The target is a RelB antitoxin family protein.

Target sequence: MTTSLTKQYNFKINESSMEQARAIIKEKGMTMTDAISLFIEQIVIEQDLPIKTAEDLHRERLIQELQAQSERALREYESGQGTSLDDMRLRYGL

Starting minibinder sequence: SKRLALIVEFLLEIFQRRFGEKFTEDARKDALKQLEEAAKKAEEDGDEQALIDFGHALHVELYHSLILN

Predicted complex (target, then binder):
Amino acid sequence: MTTSLTKQYNFKINESSMEQARAIIKEKGMTMTDAISLFIEQIVIEQDLPIKTAEDLHRERLIQELQAQSERALREYESGQGTSLDDMRLRYGL
Amino acid sequence: SKRLALIVEFLLEIFQRRFGEKFTEDARKDALKQLEEAAKKAEEDGDEQALIDFGHALHVELYHSLILN
């Protein structure tokens, strides 16, 4: 039984993302190696990806962007700022 | 497009959450019709932002029509 066998895998990742993730992982008392090792173990245990897919993240980012934009709707209503729906229809030929 | 359809779906969800019971079935049908028309135009023009901008203007209009009752 060769339970101590190890394998090295190298990859490139956005530098800012790596450093932000490292800081979060360290705050939880782990190294980057610890966190990645746990993720790999979790994949094997669950026989699935225990994280959001790229499609899931895309959907979340889109709705977050729309929500952020819509937060201003009450203020624009109260102030009369922005383009009215009728003006928007004329602008876009609707 | 799949992305424009997602924008329409999310805008309707945002309206439902914001206005609750005031966003009636009739109001939803009207909003959907307008958003689908805008989405079709946005697709023809290749201008996703136009749909988003229209959705924002519609959101403001819903305050006029649903809250001032």
């Amino acid at each position: 039984m060769t339970t101590s066998l190890t394998k090295q895998y190298n990859f490139k990742i956005n530098e800012s993302s790596m450093e932000q993730a490292r800081a979060i992982i360290k705050e939880k008392g782990m190294t980057m190696t610890d966190a990645i090792s746990l993720f790999i173990e979790q994949i094997v245990i669950e026989q699935d990806l225990p994280i959001k897919t790229a499609e899931d993240l895309h959907r979340e980012r889109l709705i977050q962007e729309l929500q952020a934009q819509s937060e201003r709707a009450l203020r624009e209503y109260e102030s009369g700022q922005g383009t009215s729906l009728d003006d928007m229809r004329l602008r876009y030929g609707l | 497009s799949k992305r424009l359809a997602l924008i329409v779906e999310f805008l309707l969800e945002i309206f439902q959450r914001r206005f609750g019971e005031k966003f009636t079935e009739d109001a939803r049908k009207d909003a959907l019709k307008q958003l689908e028309e805008a989405a079709k135009k946005a697709e023809e023009d290749g201008d996703e932002q136009a749909l988003i901008d229209f959705g924002h203007a519609l959101h403001v209009e819903l305050y006029h029509s649903l809250i001032l009752n």

All structures and effects on binding described here are computed rather than measured, and they may be mistaken.

The first mutant is H59Y, in the binder's third helix, where His59 rests against the target's Ser70 and Ala73. It is a far better predicted binder than the starting design and becomes the reference for what follows. Tyr59 keeps Ser70 and forms a hydrogen bond to target Glu71, probably helped by its longer reach. Contacts also shift in helix 1, where binder Glu9 and Arg17 gain salt bridges to target Arg59 and Glu60, respectively.

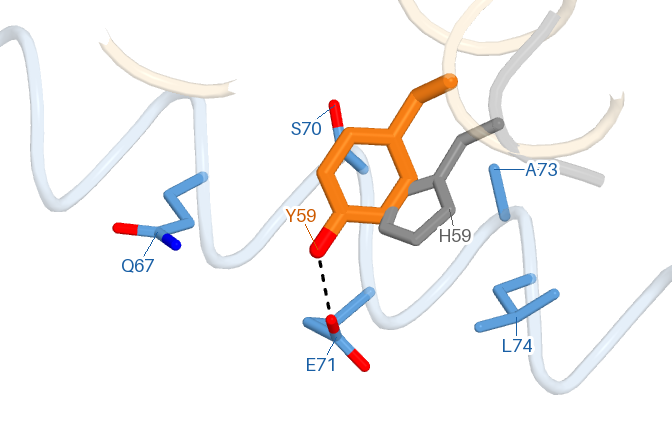
H59Y, with the old side chain in gray, the new one in orange and target residues including Ser70, Glu71 and Ala73 in blue. Only one of the repeated predictions is pictured each time, with dashes for its possible hydrogen bonds; the description keeps to bonds found in a majority of the models.

L6V shortens a helix 1 leucine that only grazes the target's Arg59. Computed binding is essentially unchanged, and the reference keeps Leu6. Val6 has no lasting contact with the target, while binder Glu13 picks up target Ile63. The leucine's marginal contact appears to be worth little here.

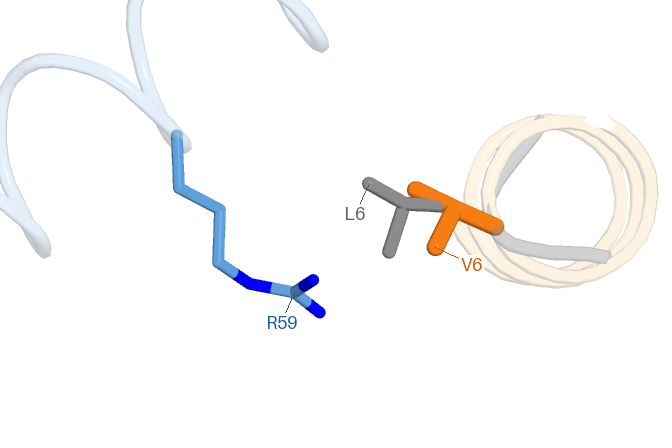
L6V beside the target's Arg59.

R17W+A38F+I52W puts an aromatic residue into each helix. In the reference, binder Arg17 pairs with target Glu60, Ala38 brushes target Leu94, and Ile52 lightly touches target Leu66 and Gln69. The mutant ranks far lower and is dropped. It cannot be placed reliably on the target, so there are no contacts to interpret. Crowding by the large rings is plausible, but no single mutation can be blamed.

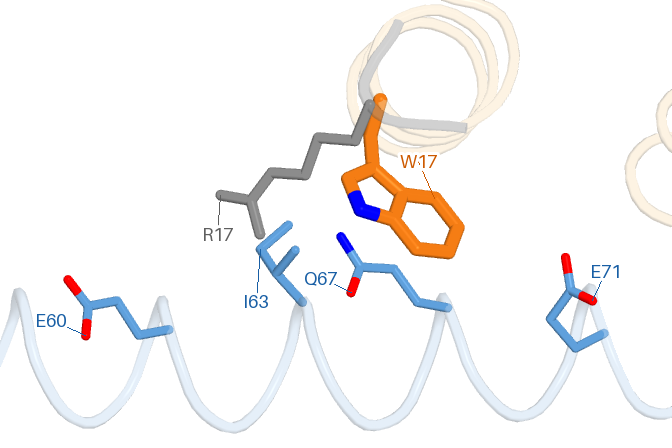
R17W with the target's Glu60, Ile63, Gln67 and Glu71.

R17E+Q49E+L51A reverses the charge of the same Arg17 and changes two helix 3 residues that have no steady target partner. The calculation disfavors it, so the reference stands. None of the new side chains holds on to the target, and the salt bridges to target Glu60 and Arg59 both disappear. Repulsion between Glu17 and target Glu60 may contribute, although trimming Leu51 could also affect the binder's own packing.

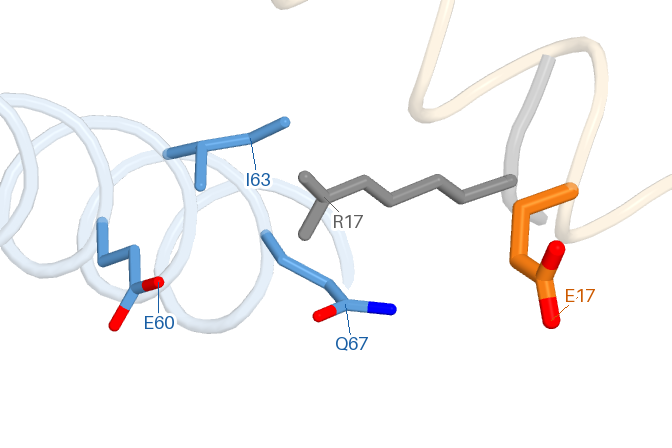
R17E with the target's Glu60, Ile63 and Gln67.

F10V+H56P makes two interface residues smaller. Binder Phe10, in helix 1, lies across target Arg59, Leu62, Ile63 and Leu66. Binder His56, in helix 3, touches target Leu66 and hydrogen-bonds to Gln69 and Ser70. Computed binding goes up, and both mutations enter the reference. Val10 retains Leu62 and Ile63, and Pro56 sits against Gln69 and Ser70 without hydrogen bonds. Binder Leu6, Leu11 and Asp53 gain packing against target Leu62, Leu66 and Tyr92, respectively, while Arg17 loses its salt bridge. Smaller side chains may let the helices settle closer to the target, though the two effects cannot be separated.

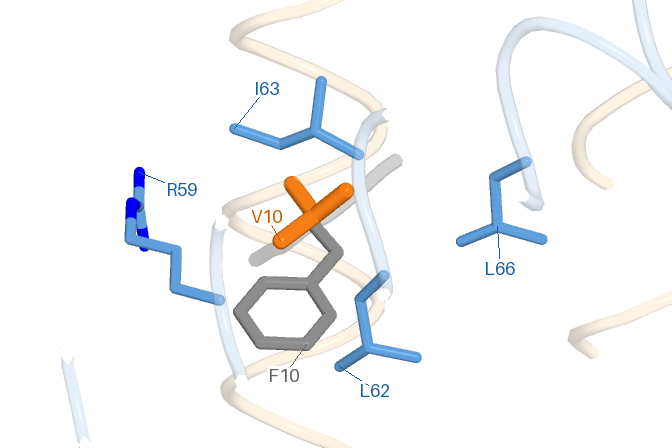
F10V among the target's Arg59, Leu62, Ile63 and Leu66.

Q34S+K41M+P56V replaces that proline along with two helix 2 residues: Gln34, which hydrogen-bonds to target Arg89, and Lys41, which leans on target Tyr92 and Leu94. This mutant is expected to be a weaker binder and is set aside. Val56 keeps the proline's partners, but Ser34 and Met41 hardly reach theirs, and binder Asp53 loses hold of Tyr92. A looser grip on the target's C-terminal end may explain part of the decline.

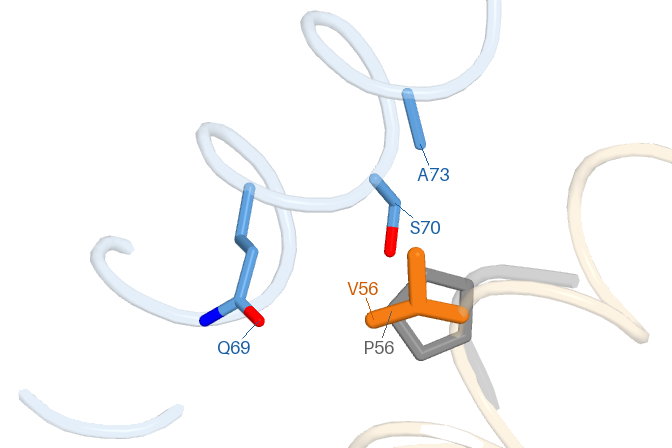
P56V facing the target's Gln69, Ser70 and Ala73.

In K41L+Q49M+H64W, the binder gives up Lys41 against target Tyr92 and Leu94, Gln49 at the fringe of Tyr92, and His64 against target Tyr77. The result is a poorer predicted binder, which is not kept. Each new residue touches what its predecessor did, so the contacts do not explain the loss. Making these positions more hydrophobic together brings no predicted benefit.

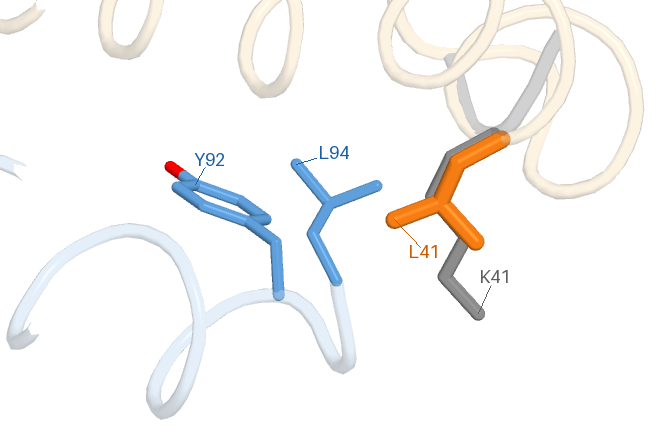
K41L next to the target's Tyr92 and Leu94.

A38T+D53Y+A57M enlarges three binder residues facing the target's C-terminal region. Ala38 skims Leu94, Asp53 touches Met88 and hydrogen-bonds to Tyr92, and Ala57 nestles against Leu85 and Met88. Computed binding goes down, leaving the reference as it is. Thr38 meets Leu94 more fully and Met57 keeps its partners, but Tyr53 loses both Met88 and the hydrogen bond. Binder Leu58 also comes away from target Leu85, which suggests that the added bulk disturbs a close fit.

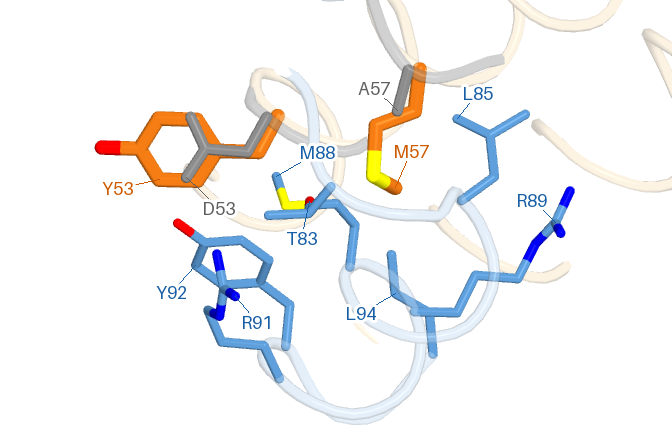
A57M and D53Y with target residues including Leu85, Met88 and Tyr92.

F54Y+A57R+Y59T lies entirely in helix 3. Binder Phe54 contacts target Leu85 and Leu94, Ala57 contacts target Leu85 and Met88, and Tyr59 now spans target Ser70, Glu71 and Leu74. The calculation strongly disfavors this mutant, and it is discarded. Tyr54 adds a hydrogen bond to target Arg89 and Thr59 makes one to Ser70, but the packing of Tyr59 and its bond to Glu71 are gone. Neither Arg57 nor binder Leu58 holds Leu85. The new polar contacts probably cannot repay these losses.

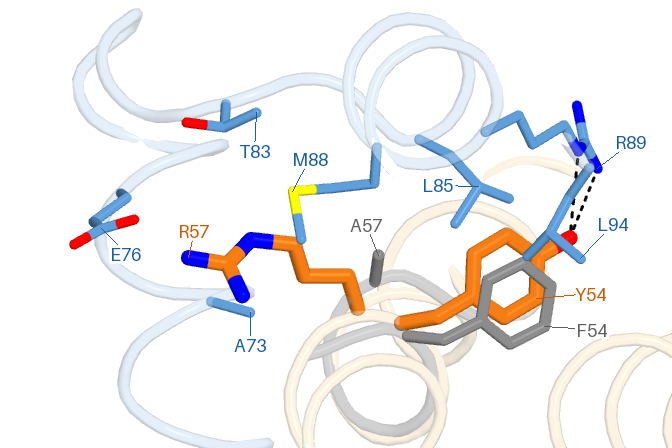
F54Y and A57R with target residues including Leu85, Met88, Arg89 and Leu94.

R3E+L11F+A27D changes binder Arg3, which only brushes target Leu62, and Leu11, which rests on target Leu66, both in helix 1. Ala27, in helix 2, has no stable target contact. The mutant ranks higher and becomes the reference. Glu3 hydrogen-bonds to target His58, Phe11 takes over the contact with Leu66, and Asp27 stays off the interface. A carboxylate suits a histidine partner, and a phenyl ring may cover a leucine more fully, but neither mutation is tested alone.

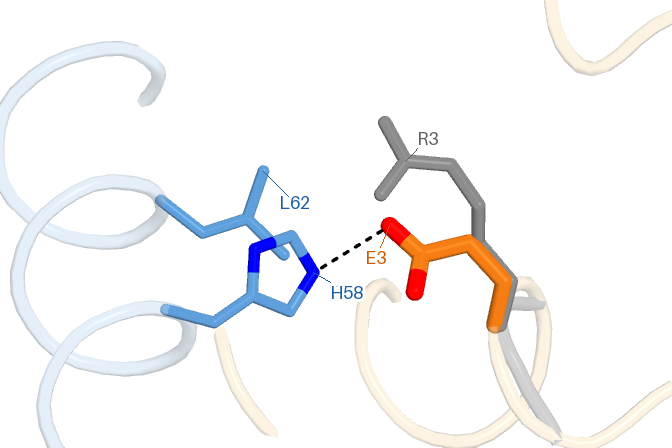
R3E near the target's His58 and Leu62.

D53L removes the charge from binder Asp53, which lies against target Met88 and Tyr92 and hydrogen-bonds to the latter. The mutant is a poorer predicted binder, so aspartate stays. Leu53 touches the same residues but cannot make the hydrogen bond. Since the two side chains are similar in shape and the other contacts hold, that bond is the likely difference.

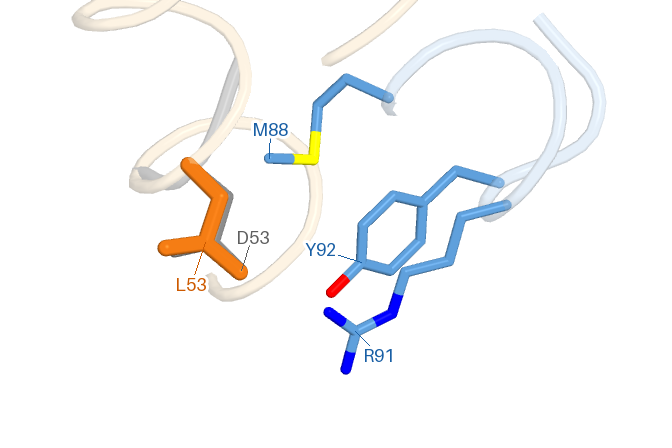
D53L with the target's Met88, Arg91 and Tyr92.

P56N puts an amide where binder Pro56 meets target Gln69 and Ser70. It ranks lower, and the proline is retained. Asn56 hydrogen-bonds to both residues, including the backbone of Ser70, while binder Lys41 loses target Tyr92. Polar groups must shed water to bond across an interface, so the new bonds may be worth less than the fit of proline's compact ring.

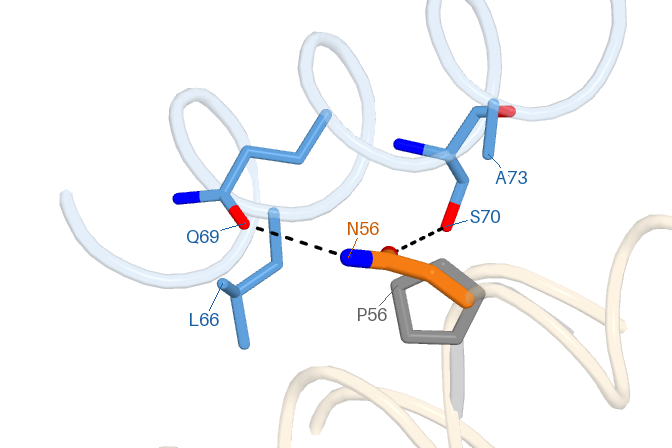
P56N with the target's Leu66, Gln69, Ser70 and Ala73.

D53E+P56N+A57N combines that mutation with changes to binder Asp53, the partner of target Tyr92, and Ala57, which sits on target Leu85 and Met88. The combination is disfavored by the calculation and is not carried forward. Glu53 trades Tyr92 for a salt bridge to target Arg91, Asn56 again makes its hydrogen bonds, and Asn57 keeps the alanine's neighbors. Binder Glu61 also pairs with target Arg89. P56N alone lowers computed binding, and the added salt bridges do not rescue it.

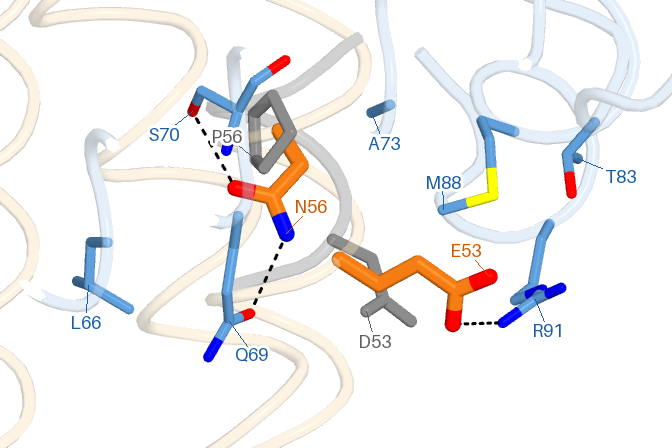
P56N and D53E with target residues including Gln69, Ser70, Met88 and Arg91.

Y63F takes the hydroxyl off a helix 3 tyrosine that rests on target Leu74. The mutant ranks about level with the reference, which keeps Tyr63. Phe63 makes the same contact, suggesting that the ring does the work and the hydroxyl matters little.

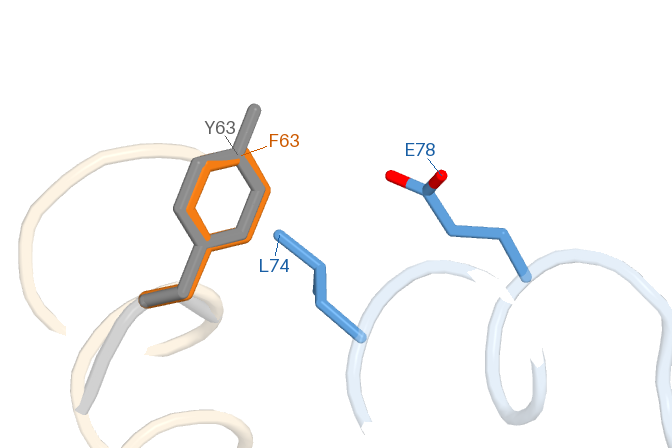
Y63F beside the target's Leu74 and Glu78.

E37K+Q49E+H64E alters charges in helices 2 and 3. Binder Glu37 and Gln49 make glancing contact with target Leu94 and Tyr92, respectively, and His64 lies against target Tyr77. Computed binding hardly moves, and the mutations are not adopted. Lys37 and Glu49 sit more firmly on those partners, and Glu64 adds a hydrogen bond to Tyr77. These positions may tolerate varied polar residues, or gains and losses may cancel.

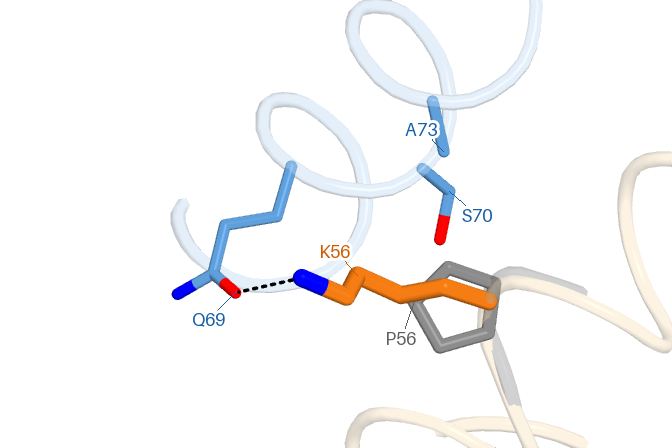
P56K with the target's Gln69, Ser70 and Ala73.



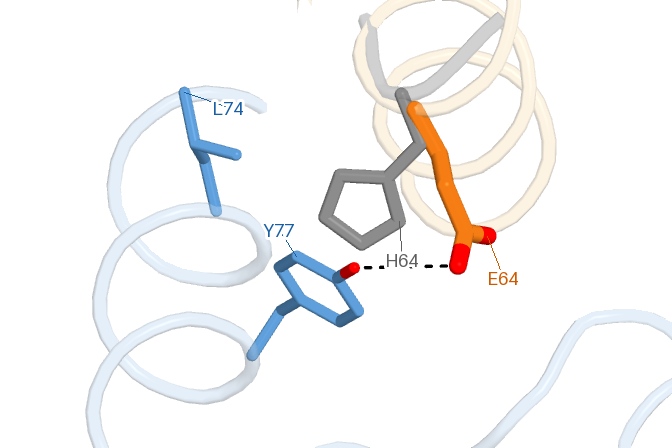
H64E beside the target's Leu74 and Tyr77.

Just before that mutant in the series comes E3R+P56K, made from the same reference. It replaces binder Glu3, which hydrogen-bonds to target His58, and Pro56, which lies on target Gln69 and Ser70. It is expected to be a weaker binder and is dropped. Arg3 loses the hydrogen bond, while Lys56 gains one to Gln69. Binder Lys41 and Asp53 stop packing against target Tyr92, and Ala57 leaves target Met88, so the fit may suffer at both ends of the interface.

L58P places a proline in helix 3, where binder Leu58 contacts target Leu85. Computed binding goes down, and the leucine stays. Pro58 still touches Leu85, and helix 2 gains contacts with target Arg89, but binder Asp53 loses target Met88 and its hydrogen bond to Tyr92. Proline lacks the backbone NH that helices use for hydrogen bonding, so a distortion here may displace nearby side chains.

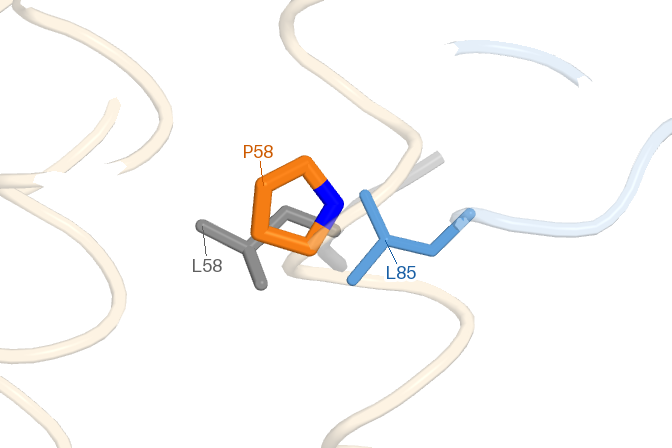
L58P next to the target's Leu85.

P56K, now on its own, swaps the binder proline facing target Gln69 and Ser70 for a long, charged side chain. The mutant ranks lower, and the reference is unchanged. Lys56 hydrogen-bonds to Gln69 but leaves Ser70, and binder Asp53 no longer packs against target Tyr92. As with asparagine and valine, a contact with Tyr92 suffers, which suggests that proline helps set how the binder lies along the target.

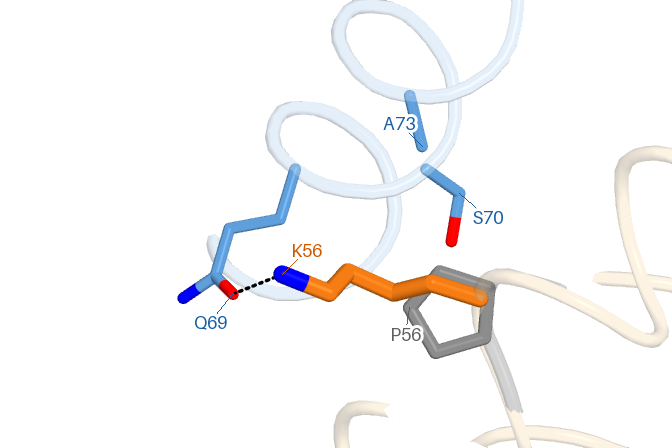
P56K facing the target's Gln69, Ser70 and Ala73.

The best design overall carries R3E+F10V+L11F+A27D+H56P+H59Y. It is a far better predicted binder than the start, and its interface is modelled with confidence.

Final sequence: SKELALIVEVFLEIFQRRFGEKFTEDDRKDALKQLEEAAKKAEEDGDEQALIDFGPALYVELYHSLILN

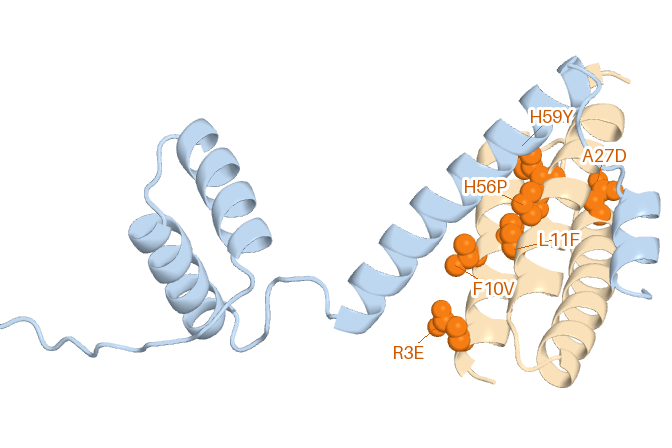
The whole final complex, with the target in pale blue, the binder in pale orange and side chains that differ from the start as orange spheres.

The predictions favor a binder that covers this target's hydrophobic side chains and adds a few well-placed hydrogen bonds. The clearest preference is for tyrosine at binder position 59, with its ring against target Ser70 and Leu74 and a hydrogen bond to Glu71. Single mutations also support binder Asp53 for its bond to target Tyr92, compact Pro56 against target Gln69 and Ser70, and Leu58 over proline against target Leu85. Either tyrosine or phenylalanine serves at position 63.

Evidence for the rest comes from combined mutations. In helix 1, the predictions favor an acid at position 3 near target His58, a small hydrophobic residue at 10 against target Leu62 and Ile63, and an aromatic one at 11 against target Leu66. Binder Gln34, Lys41, Phe54 and the small Ala57 hold the target's C-terminal region in the best design. The calculation disfavors adding large rings together at 17, 38 and 52, the combinations that enlarge position 57, and trading close packing for extra hydrogen bonds or salt bridges.